User: The target is a bacterial protein N-acetyltransferase of the RimJ/RimL family.

Target sequence: MGDLLTREQSDASVARFQAEFDRRGYGWWAVEVEATGEFVGFAGLDEVDEYMPFTGVEIGWRLARSAWGQGYATEAALTVLAHGFDTLELPEILAVTTATNLRSQAVMRRIGMTRDPAEDFDDPTEPEGPLRPNVLYRVARSTRI

Starting minibinder: MPRVRLIPIDRETFDNMVRMPRRDLRRLRRLRRRDDDDDEEEEEEEEEEAAGLLEFIESFLRLFRGLRPIFGSD

This is the structural model for those sequences.
């Protein structure tokens, strides 16, 4: 699977990424370890999908497993929240994950987000199974840590 | 004392990402929904991580607006 994209495809993808970021004022960033310069994943803001039972802007992250256990997701997520609240002046930011994803939920709590169990929901695109129950976390600009 | 930084995804950053070993790139795509048992042997992922990351980046860029961000165990 060496190279998956041609230069032309790569240029178009990057341009689309940047244009979407410019259009909305938010999007995704690459996450780098400062000490080594190593790329380890993504973090950012995105619009909640239309099929969800709520609306708003959600925060997300995904790091390579080799980078887990270092606090990197927490640090990246705090930086993203600061951008959303301070630069974009969003009133609130959401996070969504499966009920079984305890690691991500722990990060959500560490960055000051809270969950109301009354807002637990099933992901309508997921078949019956352990990935269908989801939870919703929120943090308001006025109550961020 | 941040130990990570957020870098815009520009041409240089993207080129660096796609030059990573195939094993490193495969991991980011695969693991977000693989909650195997507590002792699952993810050690054999070295070769798979590179391809997973590159495929994740490509899939993310192609389906950017439609792709649900996945807060995996990553």
């Amino acid at each position: 699977m060496g190279d998956l994209l041609t230069r032309e495809q790569s240029d178009a993808s990057v341009a689309r990424f940047q244009a979407e970021f410019d259009r909305r004022g938010y999007g995704w960033w690459a996450v780098e370890v400062e000490a080594t310069g190593e790329f380890v994943g993504f973090a950012g803001l995105d619009e909640v999908d239309e099929y969800m039972p709520f609306t708003g802007v959600e925060i997300g992250w995904r790091l390579a497993r080799s980078a887990w256990g270092q606090g990197y997701a927490t640090e990246a997520a705090l930086t993203v929240l600061a951008h959303g609240f301070d630069t974009l002046e969003l009133p609130e930011i959401l996070a969504v994950t499966t009920a079984t994803n305890l690691r991500s939920q722990a990060v959500m709590r560490r960055i000051g987000m809270t969950r109301d169990p009354a807002e637990d929901f099933d992901d309508p695109t997921e078949p019956e199974g352990p990935l269908r129950p989801n939870v919703l976390y929120r943090v308001a600009r006025s109550t961020r840590i | 004392m941040p130990r990570v930084r957020l870098i815009p995804i520009d041409r240089e950053t993207f080129d660096n990402m796609v030059r990573m070993p195939r094993r490193d790139l495969r991991r980011l795509r695969r693991l977000r929904r693989r909650d195997d048992d507590d002792d699952e042997e993810e050690e054999e992922e070295e070769e798979e991580e590179a391809a997973g990351l590159l495929e994740f980046i490509e899939s993310f860029l192609r389906l950017f607006r439609g792709l649900r961000p996945i807060f995996g165990s990553d």

Model: All structures and effects here come from computational predictions of the interface, not from measurements.

User: I'm worried I7L, F64L and F71G might wreck binding. Should I be?

Model: No, predicted binding barely changes, so the starting design remains the baseline. Binder L7 keeps the backbone hydrogen bond to target A30, which needs no particular side chain. As the pose shifts, binder L64 trades target W28 for L5, S13 and R16 while still touching F17. Binder position 71 has no stable contact either way.

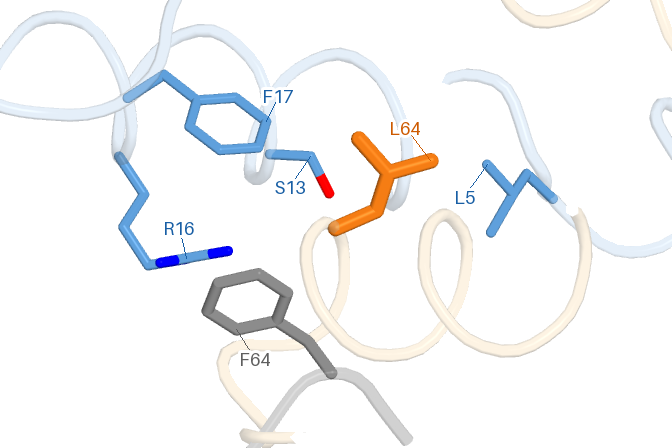
F64L near target L5, S13, R16 and F17, with the old side chain gray, the new one orange and target residues blue. Here and below, any dashes link polar atoms that lie close in one sampled model; only those that persist from model to model count as bonds in the text.

User: In the model, do I7L, F56M and S73G tighten or loosen the complex?

Model: Neither; the modelled complex is about as tight, and the baseline stays. Binder L7 again behaves like isoleucine, and G73 only grazes the target. In a shifted pose, flexible M56 on the binder's second helix keeps target F42 and R62 and adds F39, G41, L63 and A64, without a net benefit.

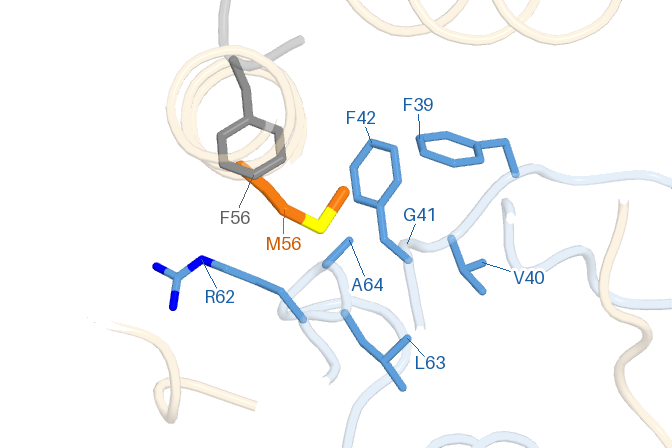
F56M with target F39, G41, F42, R62, L63 and A64.

User: Briefly: F14L, M17R, F71Q and binding?

Model: Little predicted effect, so none is kept. On the binder's first helix, L14 leaves target L5, S10 and V14 for F42, while R17 gives up target F42 and forms a salt bridge with E32. Gains and losses may cancel in the altered pose. Binder Q71 makes no lasting contact.

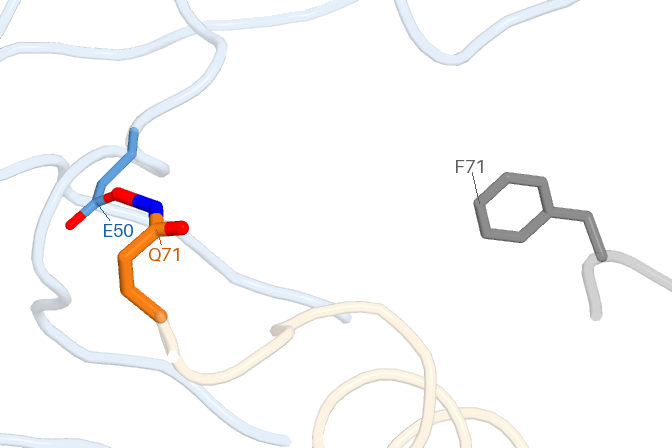
F71Q with target E50.

User: Should I worry about E42D, E58D and P69S?

Model: No, they seem to leave predicted binding alone, and the baseline stands. Binder positions 42 and 69 stay uninvolved. The pose moves, and binder D58 newly touches target L4 and hydrogen-bonds to the L5 backbone, while binder F14 loses its contact with that same L5.

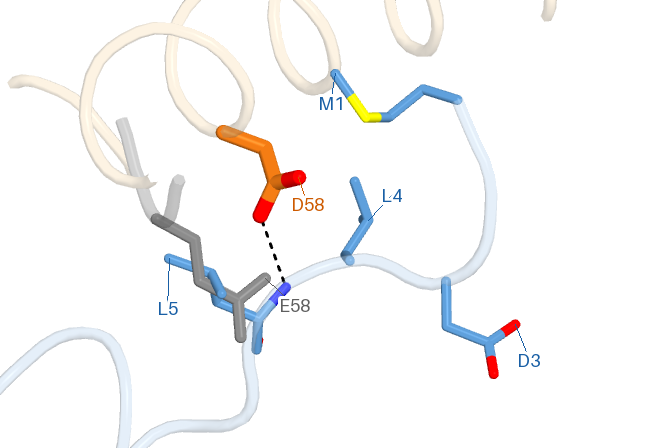
E58D with target M1, D3, L4 and L5.

User: Do R5I, F14L and F60M tighten or loosen the modelled complex?

Model: They loosen it and are dropped, though the model cannot place this variant reliably, so the cause is uncertain. In the baseline, R5 on the binder's strand forms a salt bridge with target E32, which isoleucine cannot do. Binder F60 lies against target F17 and W28, and F14 against L5, S10 and V14, so two aromatic anchors change as well.

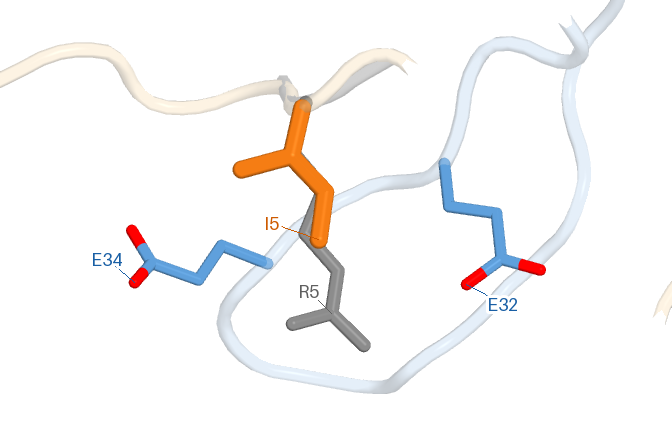
R5I with target E32 and E34.

User: What about M1R, I9V and G72Q?

Model: They impair predicted binding and leave no dependable pose, so the baseline holds. Binder M1 only brushes target E75, and G72 has no stable partner. Binder I9, just past the strand, nestles among target F17, W28, W29 and F42. Valine may be too short for that aromatic cluster, but its effect is not isolated.

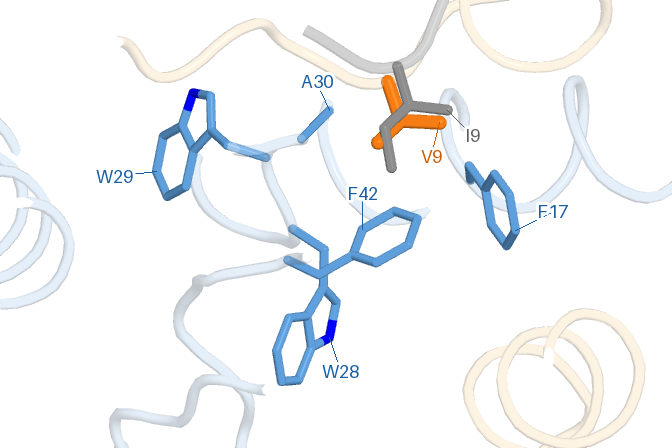
I9V with target F17, W28, W29, A30 and F42.

User: Could I7Y, P8L and F64R wreck binding?

Model: Yes, binding is predicted to worsen, with the binder's placement uncertain, and they are discarded. Tyrosine might crowd the strand pairing of binder position 7 with target A30. Arginine at binder position 64 puts a charge where phenylalanine lay against target F17 and W28. Binder P8 had only skimmed target W29.

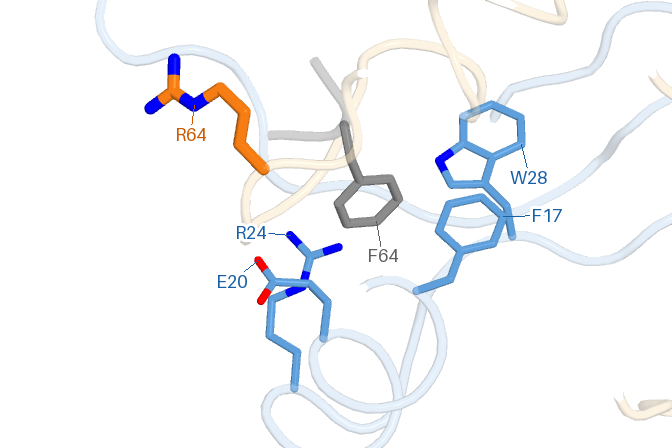
F64R with target F17, E20, R24 and W28.

User: In the model, is the complex tighter or looser with L61V and D74P?

Model: It is about the same, so neither is adopted. The shorter binder V61 loses target F17, but binder L63 reaches F17 and F42 in the shifted pose, perhaps compensating. At the binder's tail, P74 rests on target W68, where aspartate had no steady partner.

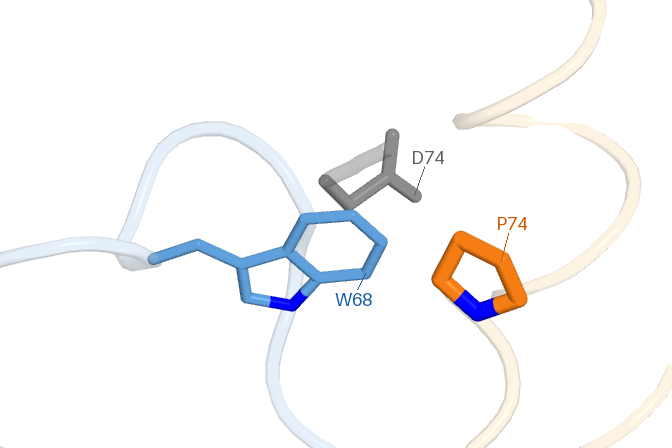
D74P with target W68.

User: Briefly: I7L, F14L, R30L and binding?

Model: No clear predicted effect, and the baseline is unchanged. The pose shifts, with binder L7 adding target F39 and the previously unengaged binder position 30 meeting target R62. The smaller binder L14 keeps only target V14, which may offset those gains.

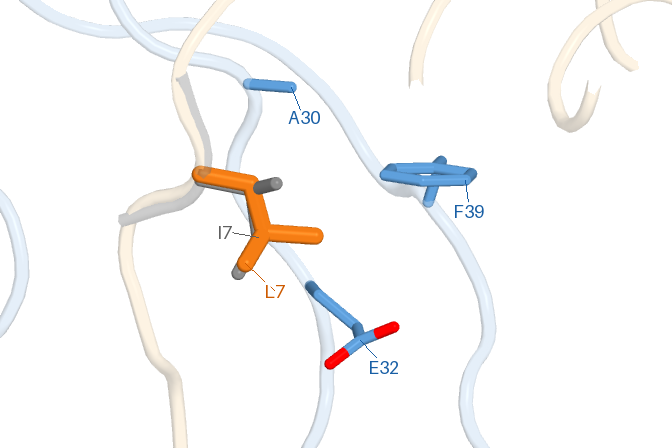
I7L with target A30, E32 and F39.

User: I'm worried about F56M, F60L and F64L. Should I be?

Model: No, they should enhance predicted binding, and this variant becomes the baseline. Three phenylalanines on the binder's second helix become aliphatic, and the pose shifts. Binder M56 trades target R62 for V40, G41 and A64 while keeping F42. Binder L60 moves from target F17 and W28 to F42, and L64 sits on target S13 and F17.

Slimmer side chains may fit this aromatic surface better. F56M and F64L each appeared in neutral variants, so F60L or the combination could be responsible.

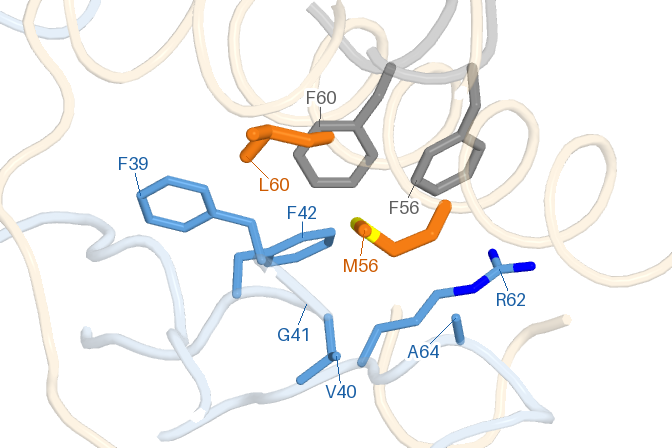
F56M and F60L with target F39, V40, G41, F42, R62 and A64.

User: Do I7Y, R11N and F71G tighten or loosen the modelled complex?

Model: They loosen it, with no trustworthy pose, and are set aside. Both variants with binder Y7 so far fare poorly, which makes it a suspect. Binder N11 cannot keep arginine's salt bridge to target D11. Binder F71, free in the starting design, now lies on target I59, G60, V96 and T97, so glycine may cost more than it did before.

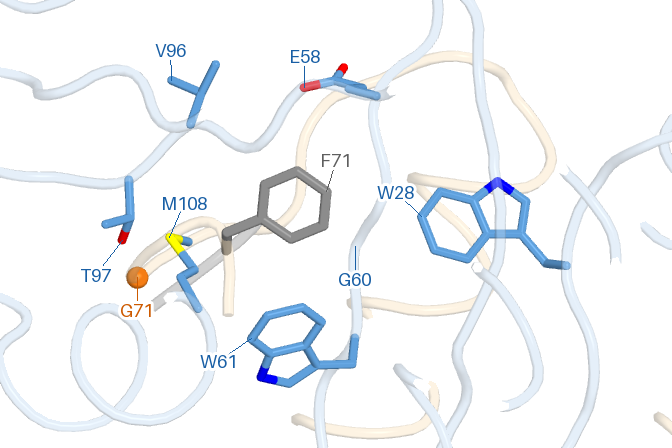
F71G with target W28, E58, G60, W61, V96, T97 and M108.

User: Briefly: I7L, P8R, M20Q and binding?

Model: They improve predicted binding, and all three enter the baseline. Binder P8 touched only target W29, whereas R8 hydrogen-bonds to target Q18, lies along F21 and forms a salt bridge with D22. Arginine's long stem and charged tip suit that helix, making it the likeliest contributor. Binder L7 keeps target A30 and E32 but loses F39, and position 20 has no stable contact before or after.

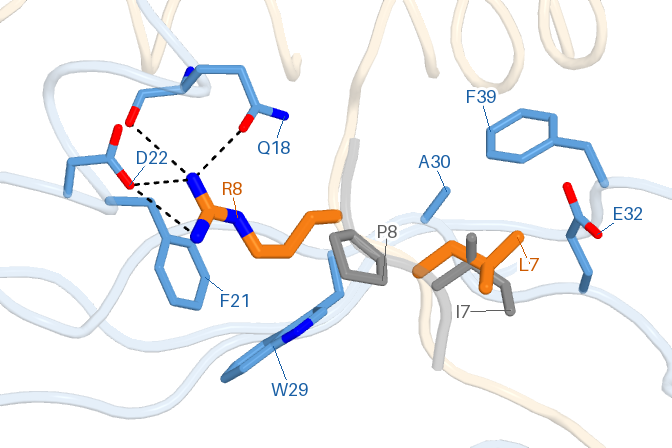
I7L and P8R with target Q18, F21, D22, W29, A30, E32 and F39.

User: Might V18L and G52E harm binding?

Model: No, binding is predicted to strengthen, and both are carried forward. Binder position 18 stays out of contact. Where glycine had no partner, binder E52 meets target A64 and R65 and hydrogen-bonds to the R65 backbone. An acid suits this arginine-rich patch, and replacing glycine may also steady the binder's second helix.

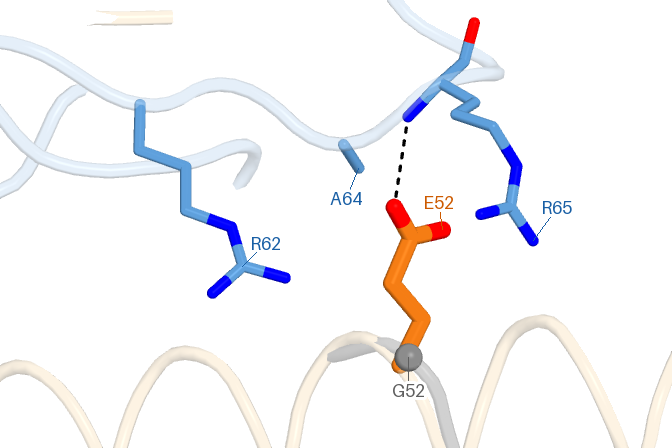
G52E with target R62, A64 and R65.

User: In the model, do L7I, L54I and L60A tighten or loosen things?

Model: They loosen the modelled complex greatly, so the baseline stays. Binder I7 keeps the same contacts, and position 54 only loses a glancing touch on target M1. Binder A60, however, retains just target F42, where the baseline's leucine also reaches F17 and W28. The pose shifts and binder R8 loses its hydrogen bonds to target Q18. Underfilling the aromatic patch is a plausible cause.

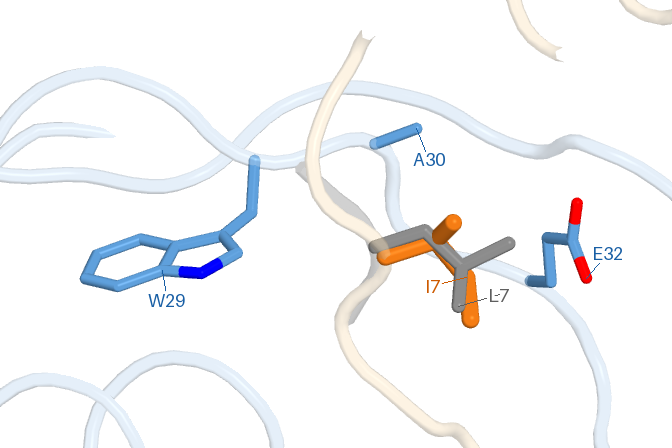
L7I with target W29, A30 and E32.

User: Briefly: I9A, F71G and binding?

Model: They sharply impair predicted binding, and neither is kept. Binder A9 preserves the backbone hydrogen bond to target Q18 but loses F17, W28 and W29. Binder G71 loses target R62 and only grazes W61, N101 and S104 as the pose moves. The earlier I9V variant also suffered, suggesting position 9 needs bulk, though F71G may share the blame.

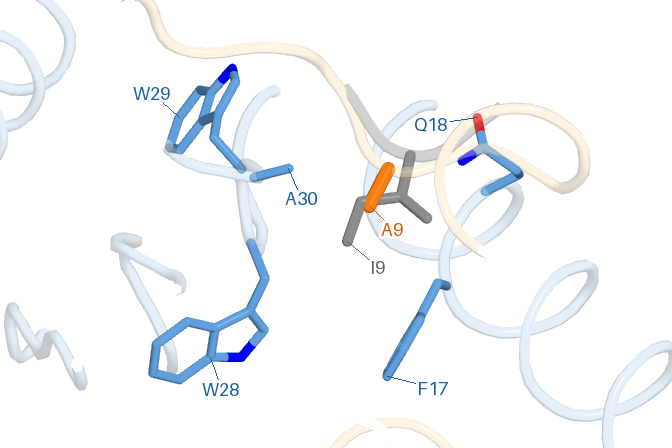
I9A with target F17, Q18, W28, W29 and A30.

User: I'm worried L6F, L61E and D74E might wreck binding. Should I be?

Model: No, they should enhance predicted binding, and this becomes the baseline. Binder F6 keeps target W29, V31, A76 and T79 and adds V80, apparently filling that pocket more fully. Binder E61 gives up target L5 and F17. The previously unattached tail end now docks: binder E74 forms a salt bridge with target R103, rests on W68 and hydrogen-bonds to the L63 and G69 backbones. Glutamate's extra reach may help, but no substitution is isolated.

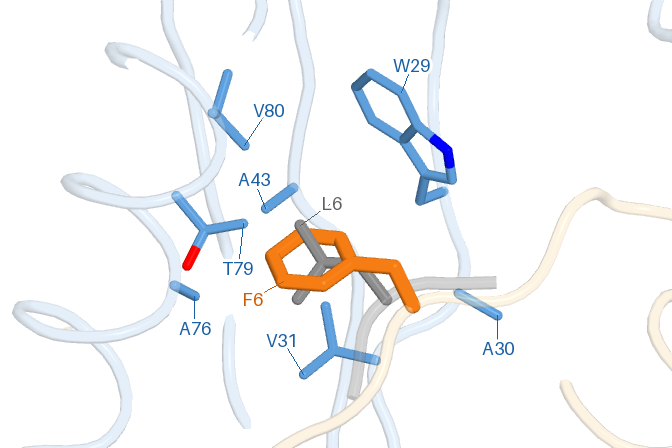
L6F with target W29, A30, V31, A43, A76, T79 and V80.

User: Which design is best overall, and what does this target want?

Model: That last variant, whose confidently modelled interface is predicted to bind far better than the start.

Final sequence: MPRVRFLRIDRETFDNMLRQPRRDLRRLRRLRRRDDDDDEEEEEEEEEEAAELLEMIESLERLLRGLRPIFGSE

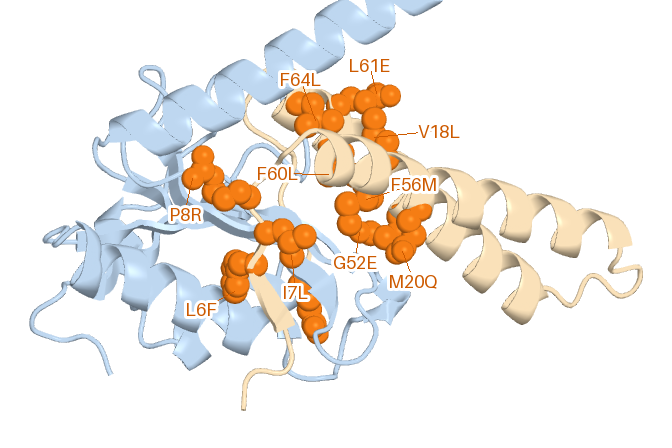
The whole final complex, with the target pale blue, the binder pale orange and changed side chains as orange spheres.

The predictions favor a binder strand paired with the backbone of target A30, E32 and E34, with binder R3 and R5 bridging to target E75 and E32. Binder position 6 suits a large hydrophobe, and position 7 leucine or isoleucine. The target's aromatic F17, W28 and F42 are covered by binder I9, L60 and L63, with the tail's F71 joining in.

Around this core, they favor complementary charges: binder R8 by target D22, R11 by target D11, E52 and E55 by target R62, and E74 by target R103.

Variants that shrink binder I9, cut L60 to alanine, put tyrosine at 7 or arginine at 64, or remove the charge at 5 or 11 all fare worse in the model, as do those removing F71 once it is docked. Those substitutions are best avoided, though each comes with others, so the individual blame remains an inference.